The starting design is a 69-residue minibinder with three helices, modelled against a response regulator from Telluribacter, or possibly one domain of that protein. All structures and outcomes here are computed predictions, and real binding may differ.

Target sequence: MKKVDILYIEDNPDDVLFFERIVKKLDETLTFEVAGSGTEAFSKLNGENSDPIVPRLILVDMNLPGLSGVEIIRSLRQNQKTRHLPLIIFSTSDFPTDIKNSYEAGATGYLVKSSSYKGRAQQLDHAHKFWIVSNQHF

Starting binder sequence: SAELLEGIRQYVLQMARHMPPEGRERLRRALRLASLRLRKQGLREVPRDFVREMWEELEREERRRRRRR

Predicted starting complex, target first:
């Protein structure tokens, strides 16, 4: 069993690169995993090729190969290991139907990706502080 | 720290912007839990009424935006 702070489900390599750079700069001790699809994410969660991961926060992009972000949220809410976790959509889409469908599927929140690197870094910083840092102990 | 509380505040404001009523209740619950955990860790900068004041601020902003329409 491998504990990670963040599982990020994202297939765009530039967005993955930005995420990795930002979170390492925020907190050197922060651990994360990246999955390029819902299928890969479920494989990591189930431990099909390695120890199953146990994330504290799951960030999900809307536009993925195979299952959409909404479909992934719905599946995660039905999974015993993840149904209680914060599930946040992190997407460029601000369409009201995407937002509505995400919350109906069980999303904890919906975060529209900033168009700038600095804004995206702030978004990730705020989410990290709320979900990860506020839960740390001495 | 003040920086941590500001980050939490900014997160709540960002999430609430697009959130339906069902999601708002979940967010309030999560904020309450985060506040309790921080106080248990001895962070003296977390006011006892932080959650209530934050939520009242959000509701005031929502009412102001609707009246201007």
């Amino acid at each position: 069993m491998k504990k990670v702070d963040i599982l990020y489900i994202e297939d765009n390599p530039d967005d993955v690169l930005f995420f990795e750079r930002i979170v390492k700069k925020l907190d050197e001790t922060l651990t994360f995993e990246v999955a390029g699809s819902g299928t890969e994410a479920f494989s990591k969660l189930n431990g099909e090729n390695s120890d199953p991961i146990v994330p504290r926060l799951i960030l999900v992009d809307m536009n993925l190969p195979g299952l959409s972000g909404v479909e992934i949220i719905r599946s995660l809410r039905q999974n015993q290991k993840t149904r209680h976790l914060p599930l946040i959509i992190f997407s460029t889409s601000d369409f009201p139907t995407d937002i509505k469908n995400s919350y109906e599927a069980g999303a904890t929140g919906y975060l529209v990706k900033s168009s700038s690197y600095k804004g995206r870094a702030q978004q990730l910083d705020h989410a990290h502080k709320f979900w990860i840092v506020s839960n740390q102990h001495f | 720290s003040a920086e941590l509380l500001e980050g939490i505040r900014q997160y709540v404001l960002q999430m609430a912007r697009h959130m339906p009523p069902e999601g708002r209740e979940r967010l309030r619950r999560a904020l309450r839990l985060a506040s309790l955990r921080l106080r248990k860790q001895g962070l003296r900068e977390v006011p006892r009424d932080f959650v209530r004041e934050m939520w009242e601020e959000l509701e005031r902003e929502e009412r102001r935006r609707r009246r201007r329409r």

On the binder's first helix, I8, Y11 and V12 gather around target F130, Y11 hydrogen-bonds to target W131, and M15 lies across the target strand from G109 to L111. In the following loop, binder M19 and P20 rest on target Y103. The second helix brings A30 and L31 to target F130, and R37, L38 and Q41 to target residues S134 to Q136. Each mutant is compared with the baseline, the best design up to that point.

Q: Rank the M15L/L31V mutant against the baseline: which binds more strongly?

A: The baseline is predicted to bind more strongly. Binder L15 keeps methionine's contacts with target G109 and L111 but misses Y110, while V31 still meets target F130. Binder A30 loses touch with target F130 and W131, and R26 loses its hydrogen bond to the backbone of target A107. Shorter, branched side chains may fit less well here, though either substitution could be responsible.

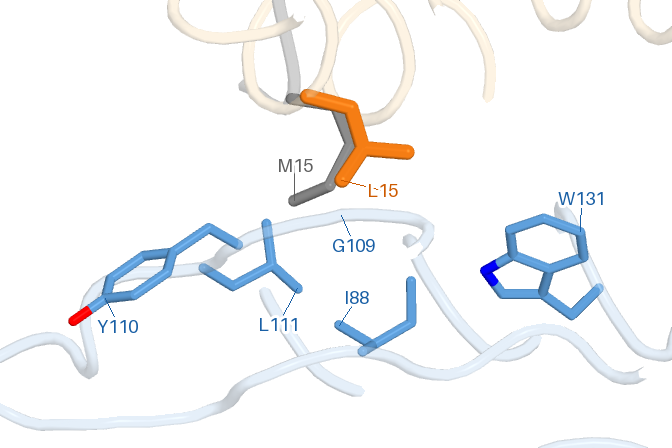
M15L near target G109, Y110 and L111, with the old side chain gray, the new one orange and target residues blue. Here and below, any dashes link polar atoms that lie close in one sampled model; the discussion ignores those that don't recur across predictions.

Q: Is G7D with R37H likely to strengthen binding?

A: No, the pair is predicted to weaken it. In the first helix, G7 only grazes target H126 and K129. Aspartate packs against both and forms a salt bridge with K129, but also brings negative charge close to target D125. Binder H37 preserves arginine's packing and hydrogen bond with target N135. Repulsion may outweigh the salt bridge, but R37H could also contribute.

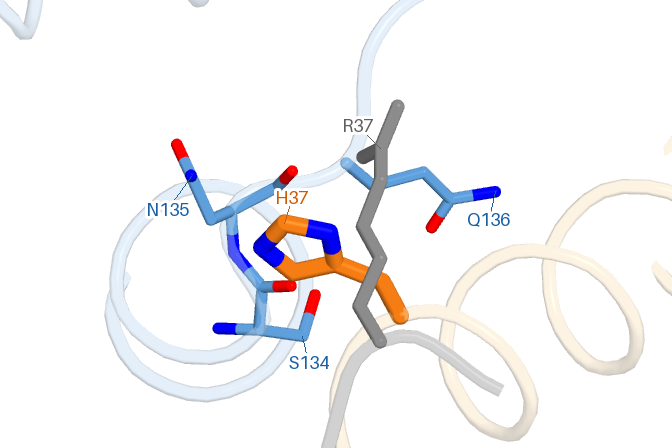
R37H beside target S134, N135 and Q136.

Q: Could G23F give the binder a tighter hold?

A: Yes, the modelled hold is tighter. Glycine, early in the second helix, scarcely reaches target Y103, whereas phenylalanine packs against Y103 and E104. Its ring probably covers surface that glycine leaves bare. G23F joins the baseline.

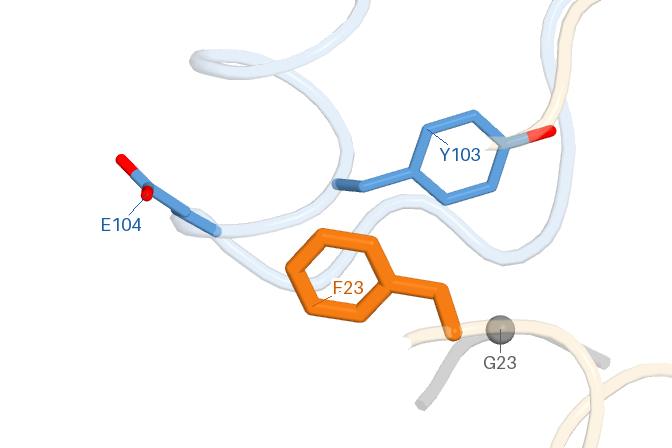
G23F beside target Y103 and E104.

Q: Would the Q14E/A30E mutant outcompete the baseline for the target?

A: Yes, the prediction suggests it would. In the first helix, E14 keeps glutamine's packing on target L111 and adds a hydrogen bond to target Q123. In the second, E30 lies against target F130 and W131, as alanine does. Binder R26 loses its bond to target A107. The new hydrogen bond may help, but the credit belongs to the pair, and both substitutions are kept.

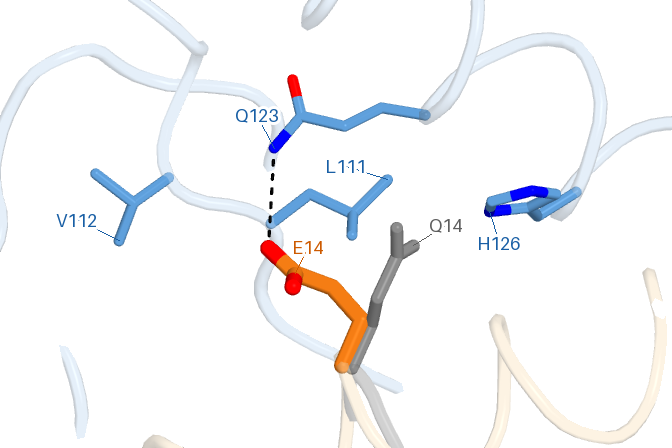
Q14E among target L111, V112, Q123 and H126.

Q: Would you expect A34V to destabilise the complex?

A: No, the complex is predicted to be more stable. Both side chains touch target F130 from the second helix, but valine offers more nonpolar surface and probably fits the ring more snugly. Binder V12 also regains contact with F130, and Q41 reaches target H137. A34V is carried forward.

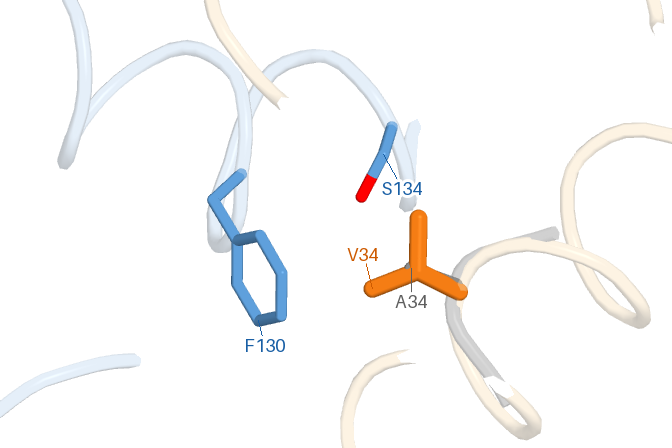
A34V beside target F130 and S134.

Q: Does G7A with R69Q sacrifice binding strength?

A: No, predicted strength is preserved. Alanine turns glycine's glancing touch on target H126 and K129 into packing, while binder V12 slips off target F130. Position 69, the binder's last, has no lasting target contact in either form. The baseline stays.

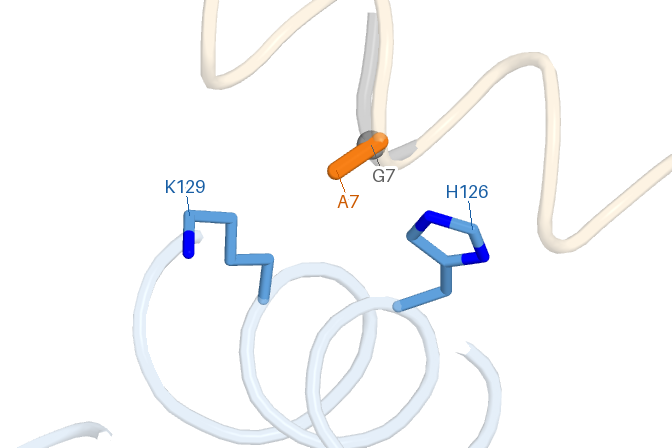
G7A beside target H126 and K129.

Q: Rank E14D/E22V against the baseline: which binds more strongly?

A: Neither; they look equivalent in the prediction. The shorter D14 gives up target L111 and Q123 and hydrogen-bonds to target H126 instead. In the second helix, V22 loses glutamate's faint contact with target K100. Binder Y11 gains target I88, while M15 loses target Y110 and F23 loses target E104. These exchanges may cancel, and neither substitution is kept.

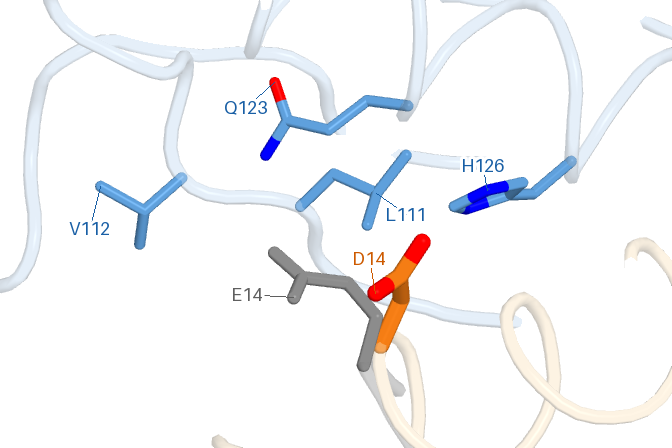
E14D among target L111, V112, Q123 and H126.

Q: Is R64E likely to strengthen binding?

A: No, it is predicted to be neutral and is not adopted. This third-helix position has no steady target contact with either charge. Binder R37 regains its hydrogen bond to target N135 and V12 loses target F130, but both shifts recur in unrelated mutants and may reflect variation between models.

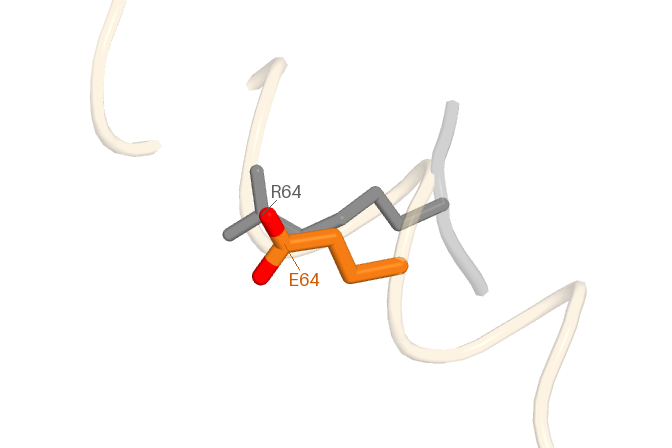
R64E, with no target residue close enough to draw.

Q: Could G7A alone give the binder a tighter hold?

A: No, the computed hold stays similar. Alanine's methyl group again packs on target H126 and K129, while binder V12 loses target F130 and Q41 loses target H137. The added contact seems to be worth little, so glycine stays.

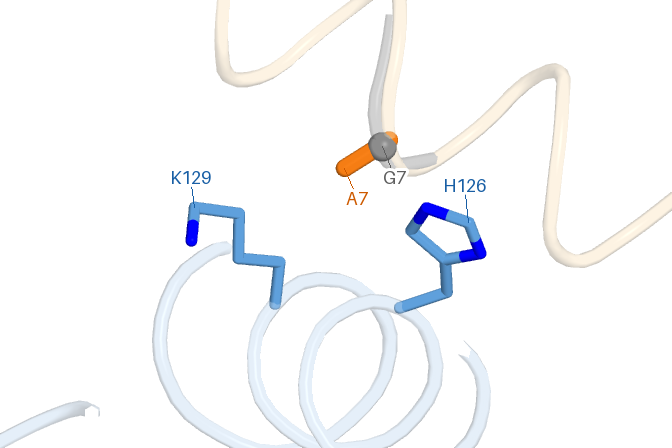
G7A beside target H126 and K129.

Q: Would the Q10F mutant outcompete the baseline?

A: Plausibly not; they are modelled as evenly matched. Glutamine already packs on target H126 from the first helix, and phenylalanine finds no further partner. A ring may add little where the contact already exists. Q10 remains.

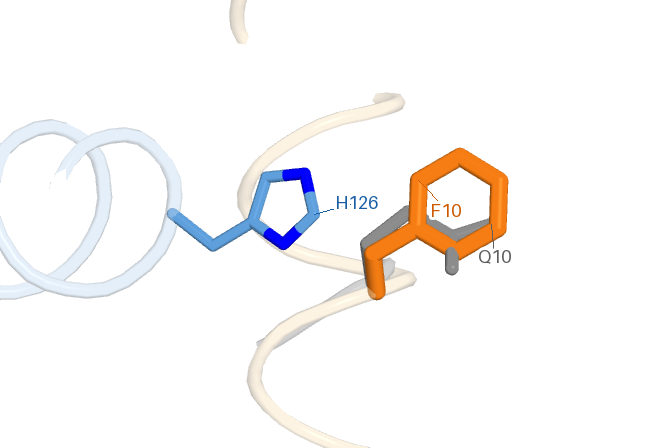
Q10F beside target H126.

Q: Would you expect K40R with M54V to destabilise the complex?

A: No, the model points to a more stable complex. Position 40 in the second helix and position 54 in the third have no steady target contact before or after. Binder R37 recovers its hydrogen bond to target N135, but M15 loses target Y110, F23 loses target E104, and R26 loses a bond to the backbone of target Y103. These contacts do not explain the gain, which might arise within the binder's own fold. Both substitutions enter the baseline.

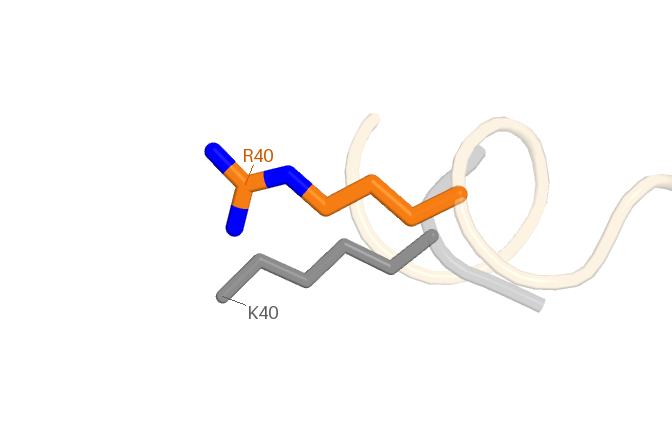
K40R, with no target residue close enough to draw.

Q: Does E30R sacrifice binding strength?

A: Yes, the predicted loss is large. Binder E30 packs on target F130 and W131, but with arginine the model cannot place the binder reliably, so its contacts are unknown. Since alanine and glutamate both fit, arginine's length or positive charge may be the problem. The baseline keeps E30.

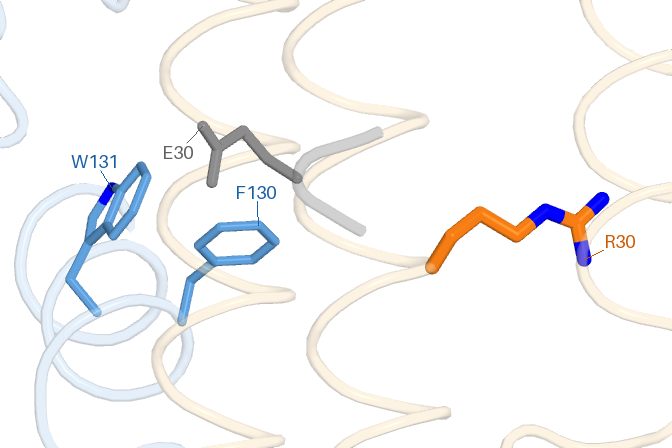
E30R beside target F130 and W131, with the mutant laid onto the earlier design's pose.

Q: Rank L31D against the baseline: which binds more strongly?

A: The baseline is predicted to bind far more strongly. By now L31 only brushes target F130, as does aspartate, and binder M15 and F23 even regain target Y110 and E104. The interface contacts therefore do not account for the drop. Leucine may support the binder's helical packing, which a charged group that is poor at forming helices would disturb.

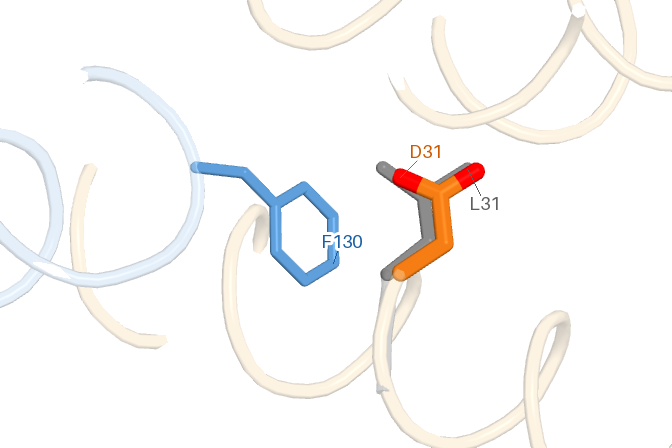
L31D beside target F130.

Q: Is G7D with L31E likely to strengthen binding?

A: No, it is predicted to weaken binding greatly. Binder D7 again forms a salt bridge with target K129 while approaching the like charge of target D125. E31, like leucine, hardly meets target F130. The result echoes L31D and suggests that position 31 tolerates negative charge poorly, although G7D may share the blame.

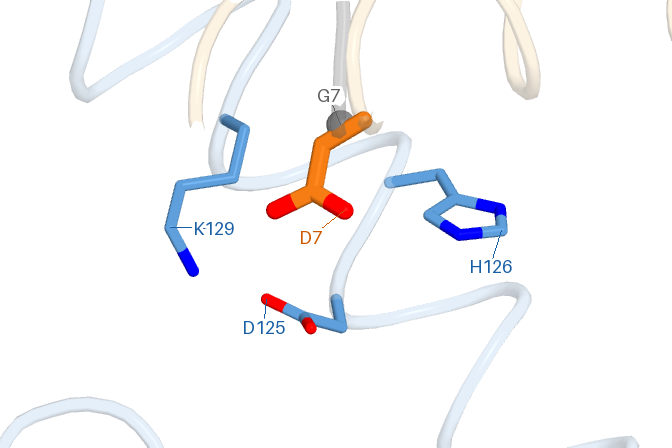
G7D near target D125, H126 and K129.

Q: Could L36E give the binder a tighter hold?

A: No, the expected hold is similar, and the baseline stands. Neither side chain at this second-helix position keeps contact with the target. Replacing leucine with an acid costs nothing apparent here, perhaps because position 36 is more exposed to solvent than position 31.

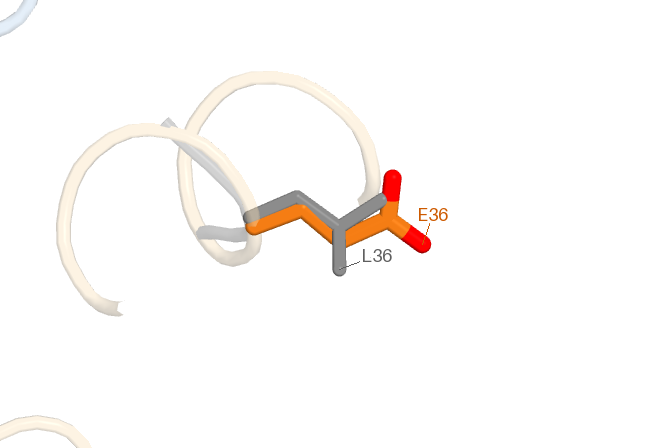
L36E, with no target residue close enough to draw.

Q: Would G7A, made in the baseline that now carries K40R and M54V, outcompete that baseline?

A: Plausibly not; the prediction has them level. Alanine adds its packing on target H126 and K129, while binder Q41 loses its hydrogen bond to the backbone of target Q136. Glycine is retained.

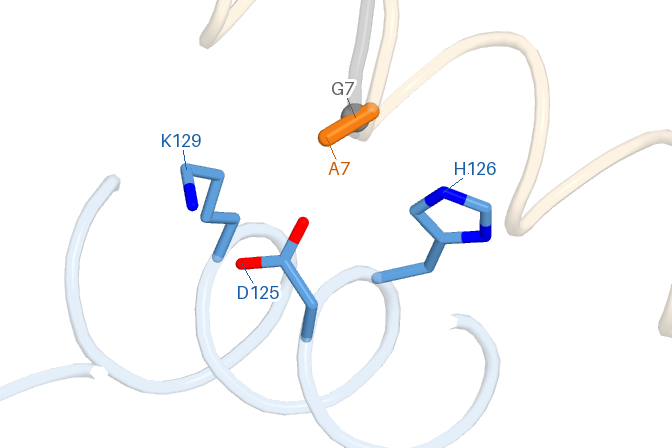
G7A near target D125, H126 and K129.

Q: Would you expect R48P to destabilise the complex?

A: No, computed stability stays about the same, and R48 is kept. Neither residue engages the target steadily, and the loop between the second and third helices can probably accommodate proline's constrained backbone.

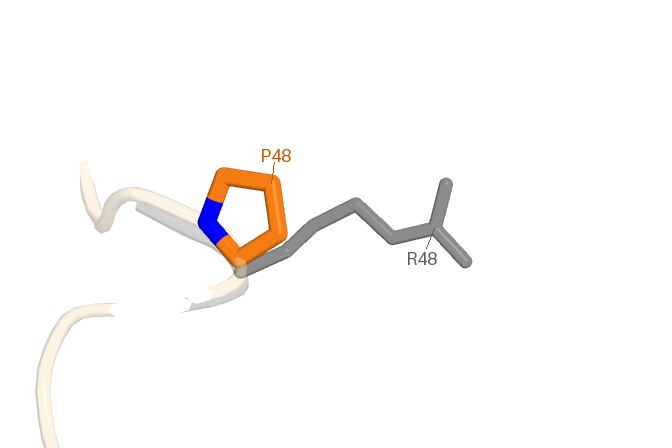
R48P, with no target residue close enough to draw.

Q: Does R17E with R24Y sacrifice binding strength?

A: No, strength is predicted to hold. These positions, in the first and second helices, lack lasting target contacts before and after, which may be why a reversed charge and a new ring go unnoticed. The baseline is unchanged.

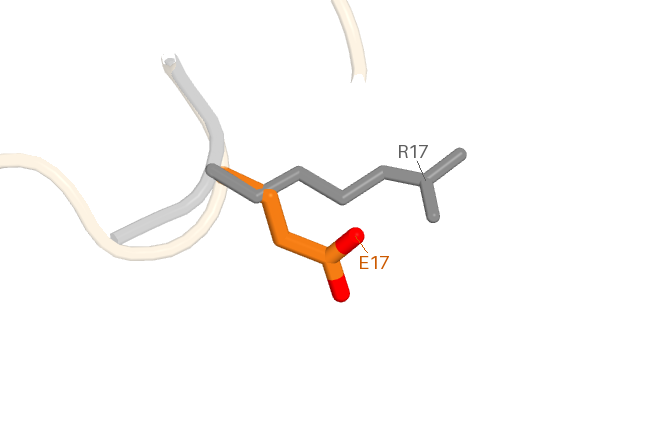
R17E, with no target residue close enough to draw.

Q: Rank G7A/R64E against the baseline: which binds more strongly?

A: Neither is predicted to have the edge. Binder A7 packs on target H126 and K129, and position 64 stays clear of the interface. Each substitution is neutral alone, and the combination is also left out.

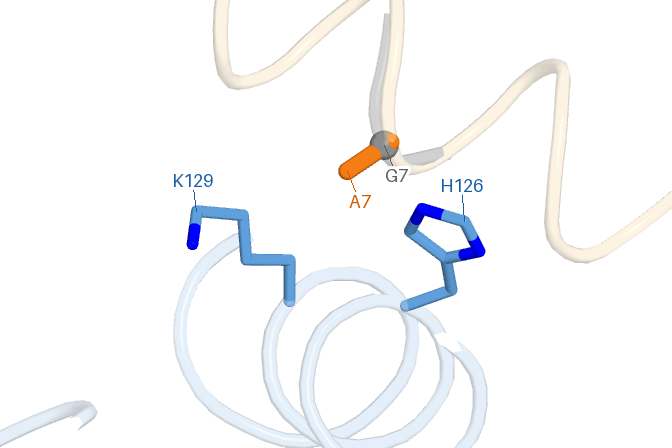
G7A beside target H126 and K129.

The best design overall carries Q14E, G23F, A30E, A34V, K40R and M54V. It is predicted to bind far better than the starting design, and its interface is modelled with confidence.

Final binder sequence: SAELLEGIRQYVLEMARHMPPEFRERLRRELRLVSLRLRRQGLREVPRDFVREVWEELEREERRRRRRR

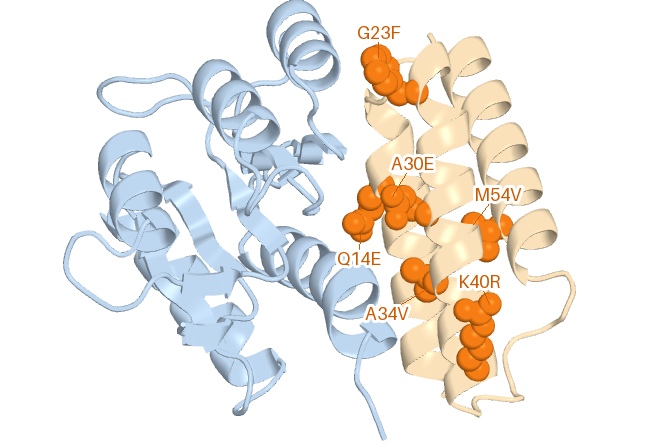
The final complex, with the target pale blue, the binder pale orange and side chains that differ from the start as orange spheres.

For this target, the predictions favor nonpolar cover for its aromatic residues. Binder I8, Y11 and V34 surround target F130, with Y11 also hydrogen-bonding to W131 and valine preferred to alanine at 34. Target Y103 takes binder M19 and P20, and favors a ring over glycine at 23. Binder M15 covers target I88, G109 and L111. Glutamates at 14 and 30 are favored as a pair, lying against target L111 and against F130 and W131 respectively, while binder R37 and Q41 supply hydrogen bonds to target N135 and the backbone of Q136. K40R and M54V help together without a clear interface explanation.

The predictions argue most strongly against arginine at binder position 30 and an acid in place of L31. They also disfavor M15L with L31V, and both combinations containing G7D, which sits near target D125. Alanine at 7, a ring at 10 and the other substitutions away from the interface bring no predicted gain.